The starting design is a 72-residue helical minibinder, and its target is a GrpB family protein from Sutcliffiella.

Target: MSRKMRVVDYDPTWSKLFHIEKKHLEEIMTDNVLAVHHIGSTAIPGIKAKPVIDILIEVHSLQKVDEMEIKLSNLGYVGKGENGIPDRRFFQKGGDNRTHHVHCYKKGNPEVKRHILFRDYLRTHLNRALEYSRLKEELSIKFFQDPHGYVEGKNEFVQMIDEKVNQLINSKRKREKD

Starting design: MLSDLSPEELLRRIRRLARYLAGADGRPAAARRELAALMAAYKNNPEASPEDNAEYEAIMEELWEKILDSPF

The predicted pose of the binder on its target:
Amino acid sequence: MSRKMRVVDYDPTWSKLFHIEKKHLEEIMTDNVLAVHHIGSTAIPGIKAKPVIDILIEVHSLQKVDEMEIKLSNLGYVGKGENGIPDRRFFQKGGDNRTHHVHCYKKGNPEVKRHILFRDYLRTHLNRALEYSRLKEELSIKFFQDPHGYVEGKNEFVQMIDEKVNQLINSKRKREKD
Amino acid sequence: MLSDLSPEELLRRIRRLARYLAGADGRPAAARRELAALMAAYKNNPEASPEDNAEYEAIMEELWEKILDSPF
């Protein structure tokens, strides 16, 4: 295993680092950008996270993202194509000492809403956020160099949060129709 | 019968499910259970060659990298 799971205490400067990188990415990608979101665990105050800034970009055209690969490379990004998730463009910065991930999706891709709602739910449900933080730390220790065990334990929690988010959406939608 | 599958067929199924599970967090519990059963069957298969074991380890490393790249 070439990279190690490293989980650190929340660092309030992560929001500032996101905003610095957002500005650079918007300058490169110009009018193809619809929105830029801070996602992942570094976007959730108070919890332990890998110290990697995950950035989700909504774009008009993935083809235009592909055309920007050289300009993104000048900012230090290495493009990985879909990297296992259809209709995504994934870029990484920092090599083995990863600092940023960029996830580009076309407007309307359901993964955009999923990431934003997952983040927002944990931002407003501190006990669940702390539970997630402890779970990731425990799994990284218990399943050191056992990726199946790590994924198994984490996926159960992620699925539970997705279900709770869907329940809230359905309750809000039902009230608005009534 | 997973015990009837060759190491090569077990590895093909393991790779497919590992990539599916690594591609998006929150995949159904049935897929996680199937991967666990396949991994157990592979580990218990006496016919696995050194080449098969090297492929198994490559699959596990790929899964680890996807876990580390996940924003979840």

The binder's third helix and tail make most of the contacts. Its Trp64 and Ile67 lie against target Pro147 and Tyr150, its Asp69 pairs with target Arg3 and Arg98, and its terminal Pro71 and Phe72 settle around target His115. From the second helix, Leu35 and Met39 cover target His148. All structures and outcomes here are computed, and none is measured. Each variant is compared with the template, the best design up to that point.

## Variant 1

G23F/A36N/L68W/D69Y is predicted to bind far more weakly. No reliable pose emerges, so the new contacts are unknown. Tyrosine cannot reproduce the salt bridges from binder Asp69 to target Arg3 and Arg98, and tryptophan may crowd the space Leu68 fills beside target Met5.

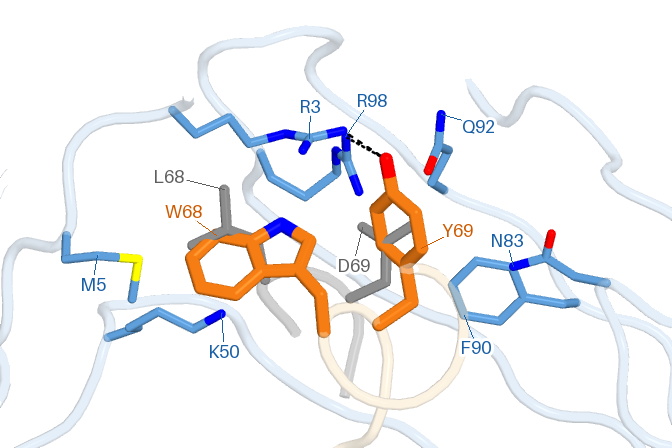
D69Y and L68W near target Arg3, Met5 and Arg98, with old side chains gray, new ones orange and target residues blue. These views use one predicted model apiece and draw its polar contacts as dashes; some don't hold up in repeat predictions, and the text doesn't count them.

## Variant 2

A24V/K66R/P71L is disfavored by the calculation, and its placement is uncertain. In the template, Lys66 hydrogen-bonds to target Asn83, while Pro71 rests on target Ile39, Asp54, His103 and His115. Losing the proline ring could loosen the tail, though the other substitutions may contribute.

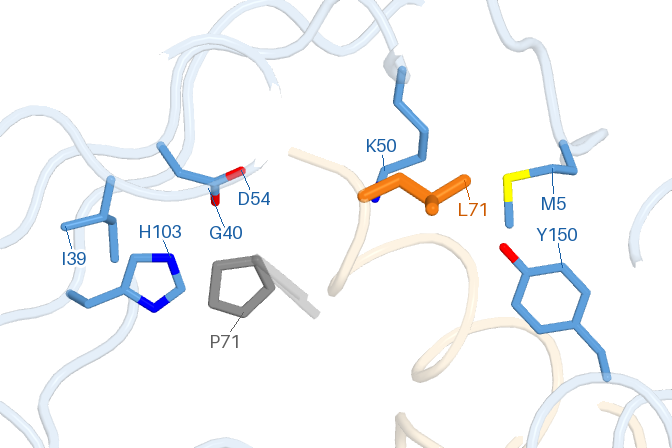
P71L, laid onto the template's pose, near target Ile39, Asp54 and His103.

## Variant 3

With A36G/L63I/W64Y/F72T, computed binding goes down. Binder Ile63 loses target Pro147, and Tyr64 keeps that contact but gives up target Met5 and Tyr150. Thr72 retains target Phe118 and gains a backbone hydrogen bond to Tyr132, yet leaves Arg114, His115 and Val158. Shrinking both aromatic side chains probably leaves too much surface uncovered.

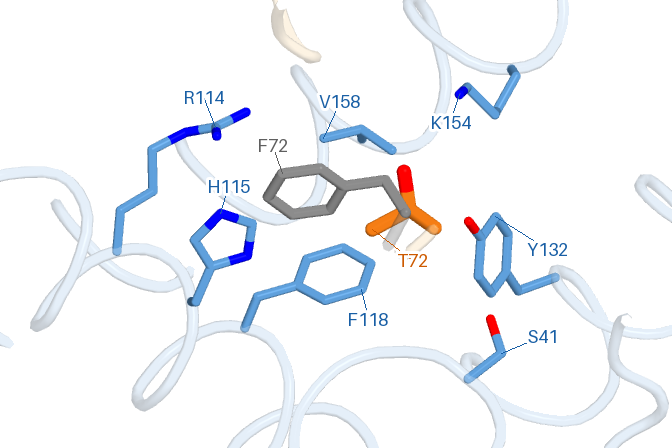
F72T among target Arg114, His115, Phe118 and Tyr132.

## Variant 4

A36Q/E65T/F72M is predicted to be severely damaging, and the complex cannot be modelled with confidence. Threonine lacks the charge that pairs binder Glu65 with target Arg3, and methionine replaces the flat Phe72 ring with a flexible chain. Either loss could matter.

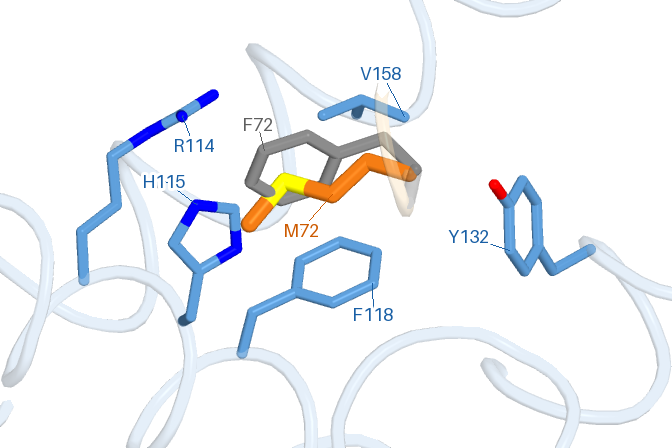
F72M beside target His115, Phe118 and Val158.

## Variant 5

A36G/L63M/F72Y is predicted to bind more tightly and becomes the template. Binder Tyr72 preserves the ring's packing on target Arg114, His115, Phe118 and Val158 and adds hydrogen bonds to Arg114 and His115. A hydroxyl plausibly suits this partly polar pocket, although its effect is not isolated. Met63 keeps the contact with target Pro147, Gly36 only grazes target His148, and binder Arg27 gains a salt bridge to target Glu111.

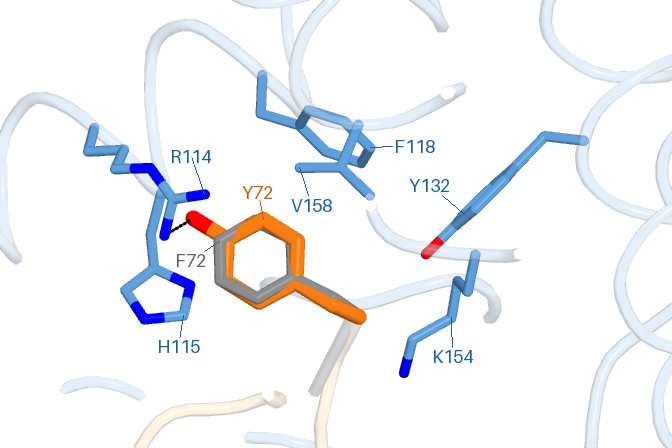
F72Y with target Arg114, His115, Phe118 and Val158.

## Variant 6

Computed binding falls sharply with L35T/M39S/E61N. Neither Thr35 nor Ser39 holds target His148, which the longer hydrophobic side chains covered, and binder Arg32 loses its backbone hydrogen bond to it. Asn61 also drops the hydrogen bond Glu61 made to target Ser2. Small polar residues seem too short to support the second helix here.

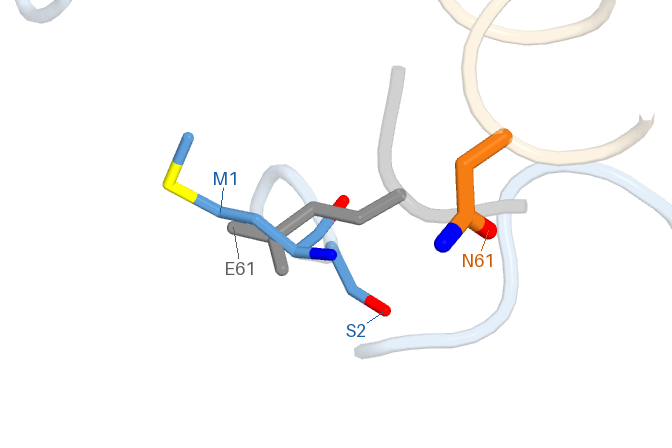
E61N near target Met1 and Ser2.

## Variant 7

The calculation strongly disfavors L35Q/I67K/D69E and gives no dependable pose. Lysine puts a charge where binder Ile67 packs on target Pro147, Tyr150 and Val151, a likely cost. Gln35 makes the contact site for target His148 more polar, while Glu69 keeps the charge that attracts target Arg3 and Arg98 but extends its reach.

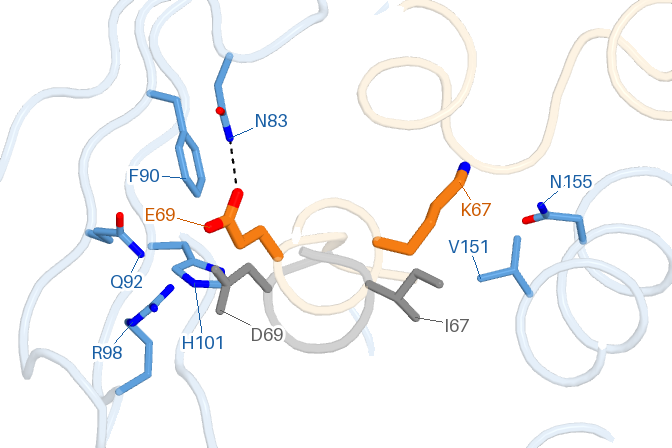
D69E and I67K with target Phe90, Arg98, His101 and Val151.

## Variant 8

M39Y/M63N/W64N is expected to hurt badly. Binder Tyr39 does not maintain contact with target His148, and Asn63 leaves target Pro147. Asn64 still touches that proline but loses the tryptophan's packing on target Tyr150 and its hydrogen bond to the Arg3 backbone. New salt bridges elsewhere apparently cannot make up for the lost hydrophobic surface.

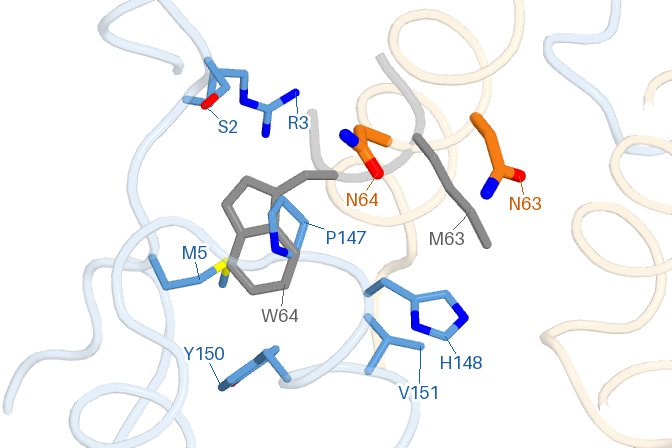
W64N and M63N near target Pro147, His148 and Tyr150.

## Variant 9

L2P/P28D/K66F/L68Q is favored by the calculation, and all four substitutions are carried forward. The local contacts do not explain why. Binder Pro2 and Asp28 make no lasting contact, Phe66 gives up the hydrogen bond to target Asn83, and Gln68 keeps target Met5 and Lys50 but releases Arg3 and Lys4. A small shift in pose may contribute, since binder Gly23 gains a backbone hydrogen bond to target Gly84 and Asp25 a salt bridge to target Arg114.

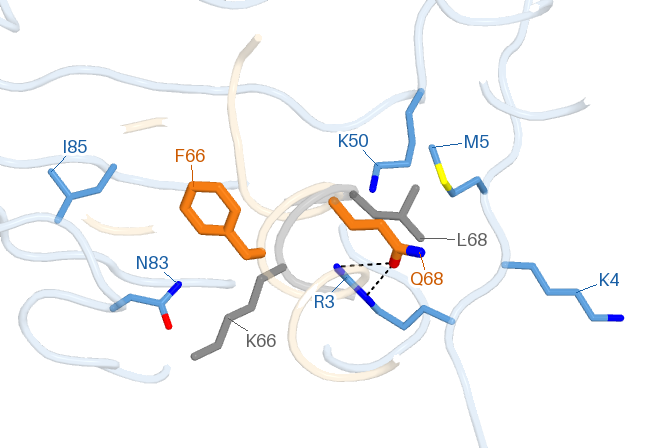
L68Q and K66F with target Arg3, Met5, Lys50 and Asn83.

## Variant 10

D25E/R33K/S49T is predicted to be tolerated, with no clear gain, so the template stays. Binder Glu25 trades the salt bridge to target Arg114 for packing on Ile85 and a backbone hydrogen bond to Asn155, and remains close to the like-charged target Glu111. These changes may cancel. Positions 33 and 49 have no persistent contact before or after.

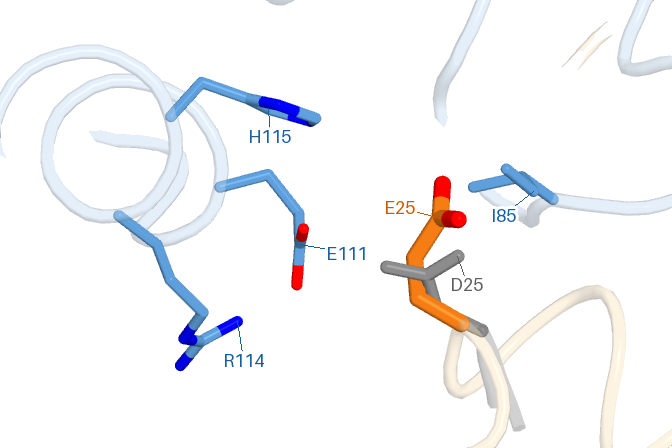
D25E with target Ile85, Glu111 and Arg114.

## Variant 11

R32Y/E65Q/F66K/P71L is predicted to bind much more weakly. Binder Tyr32 reaches target Val151 and Asn155 but forfeits the arginine's salt bridge to Glu152. Gln65 makes only glancing contact, and Lys66 restores the hydrogen bond to target Asn83. Leu71 touches the same residues as proline, so any cost there may lie in shape or backbone rigidity.

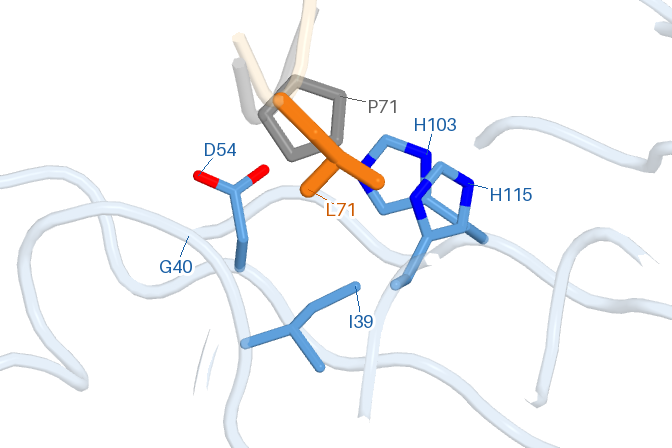
P71L among target Ile39, Asp54, His103 and His115.

## Variant 12

Computed binding is essentially unchanged by D25E/A37R/A40E, and the template is retained. Binder Glu25 again exchanges target Arg114 for Ile85 and Asn155, this time also moving clear of Glu111. Arg37 and Glu40 do not engage the target, which may be why their new charges are accommodated.

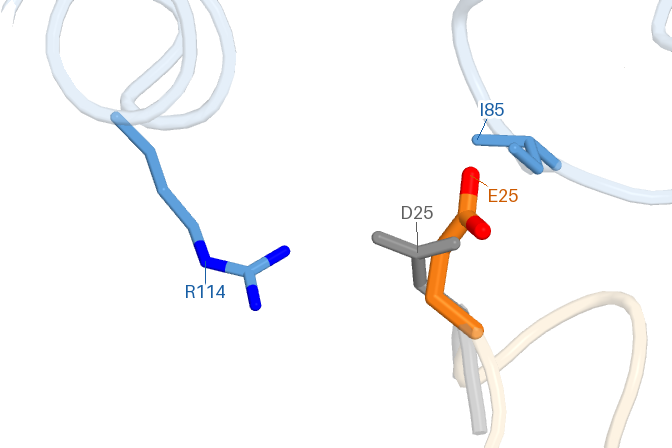
D25E near target Ile85 and Arg114.

## Variant 13

Q68W/P71N/Y72W is expected to hurt considerably. Binder Trp68 adds packing on target Lys50, but the tail loses contacts. Asn71 keeps only target Asp54, and Trp72 loses both the packing on target Val158 and the hydrogen bond to His115. The larger ring may fit this pocket poorly, or the missing proline may leave it badly positioned.

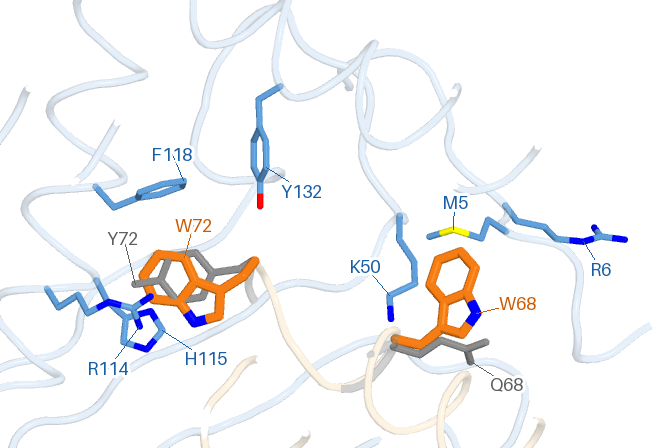
Y72W and Q68W with target Met5, Lys50, His115 and Phe118.

## Variant 14

A18V/A24I/D25E is predicted to be advantageous and becomes the template. Binder Glu25 packs on target Ile85, leaving Glu111 and Arg114. Since D25E brought no net gain in variants 10 and 12, Val18 and Ile24 may contribute, perhaps through the binder's own packing, as neither steadily touches the target. Binder Met63 now reaches target Val151 and Trp64 reaches target Phe144, although Tyr72 loses its hydrogen bond to target His115.

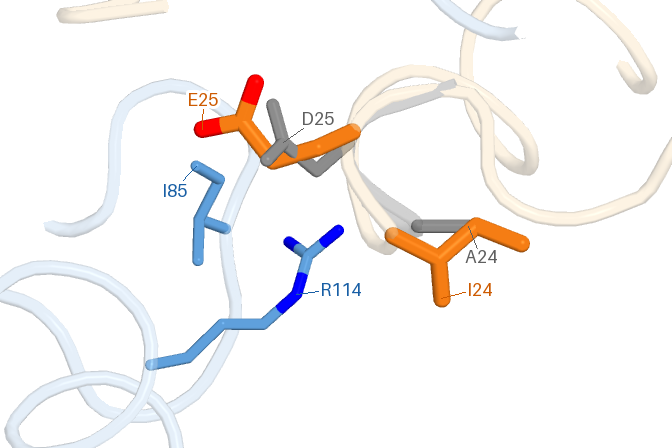
D25E and A24I near target Ile85 and Arg114.

## Variant 15

For E61R/M63R/Q68N, computed binding drops steeply. Binder Arg63 hydrogen-bonds to target His148 but loses the methionine's contact with Val151, while binder Arg32 and Leu35 lose their hold on that histidine. The long charged side chain may be displacing the second helix. Asn68 adds contacts with target Arg3, and Arg61 stays clear of the target.

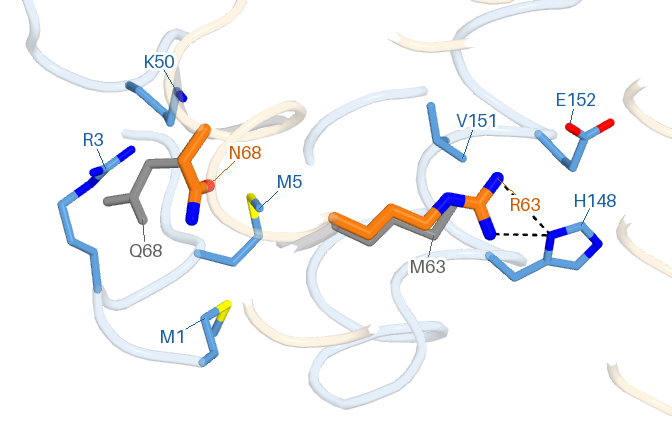
Q68N and M63R with target Arg3, Lys50, His148 and Val151.

## Variant 16

The calculation disfavors A22L/E61D/M63F. Binder Phe63 covers target Pro147, His148 and Val151 just as methionine does, but the adjacent Trp64 loses target Tyr150, possibly because the rigid ring crowds it. Leu22, like the alanine, only brushes target Gly84 and Ile85, and Asp61 loses a marginal contact with target Ser2.

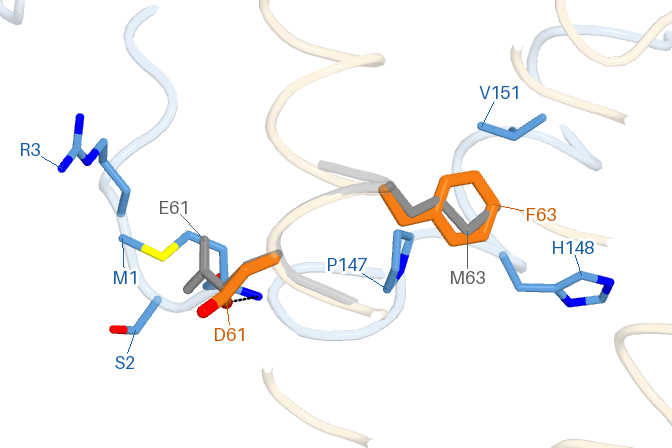
M63F and E61D with target Ser2, Pro147, His148 and Val151.

## Variant 17

E57R/E61H/D69R is predicted to bind more weakly. Binder Arg69 keeps the hydrogen bonds to target Asn83 and Gln92 and the packing on Phe90, but the salt bridge to Arg98 gives way to a positive charge near both Arg98 and Lys80. Repulsion is the likeliest explanation, since Arg57 and His61 make no stable contact.

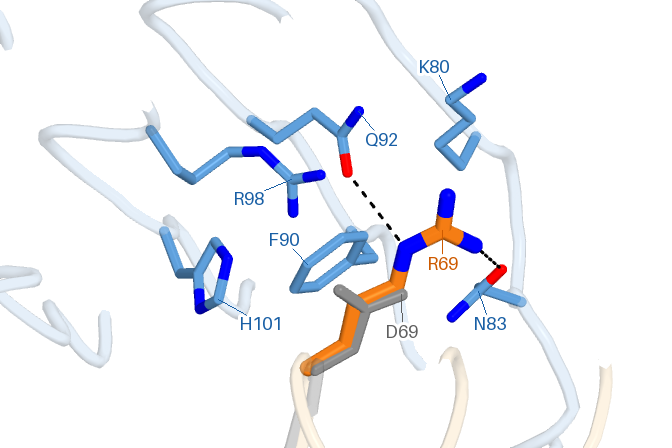
D69R with target Lys80, Asn83, Gln92 and Arg98.

## The resulting design

The best design is variant 14, which also carries the substitutions of variants 5 and 9. It is predicted to bind far more tightly than the starting design, with a confidently modelled interface.

Final design: MPSDLSPEELLRRIRRLVRYLAGIEGRDAAARRELGALMAAYKNNPEASPEDNAEYEAIMEEMWEFIQDSPY

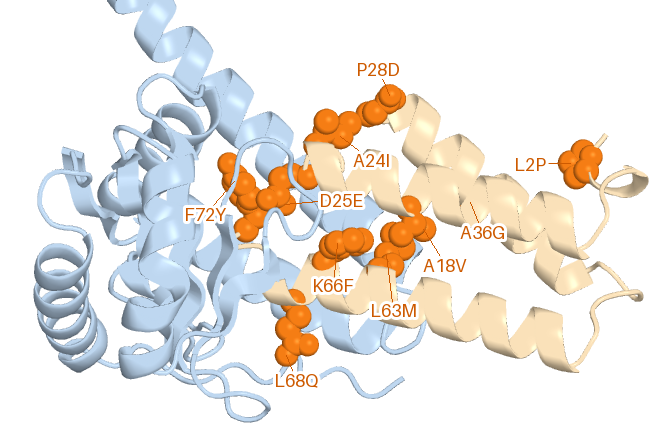
The final complex, with the target pale blue, the binder pale orange and side chains that differ from the start as orange spheres.

## What this target wants

The predictions favor hydrophobic cover over target Pro147, His148, Tyr150 and Val151, supplied by binder Leu35, Met39, Met63, Trp64 and Ile67. Variants that make these positions polar or charged are disfavored, as are those that shrink Trp64. At 63, flexible methionine appears to suit better than a branched or aromatic side chain.

In the tail, the predictions favor proline at 71, against target Ile39, Asp54, His103 and His115, and a single aromatic ring at 72, against His115, Phe118 and Val158. Tyrosine there also offers a hydrogen bond to target Arg114. Variants with threonine, methionine or tryptophan at 72 all fare worse in the calculation.

Around these anchors, the favored charges complement the target's: binder Asp69 with target Arg98, Arg32 with Glu152, and Arg27 with Glu111. A positive charge at 69 looks best avoided. Position 68 bonds to target Lys50 through its backbone and accepts leucine or glutamine, whereas both variants with tryptophan there are disfavored. Because every variant changes several residues, these preferences are inferences from the predicted patterns, and no single substitution is tested alone.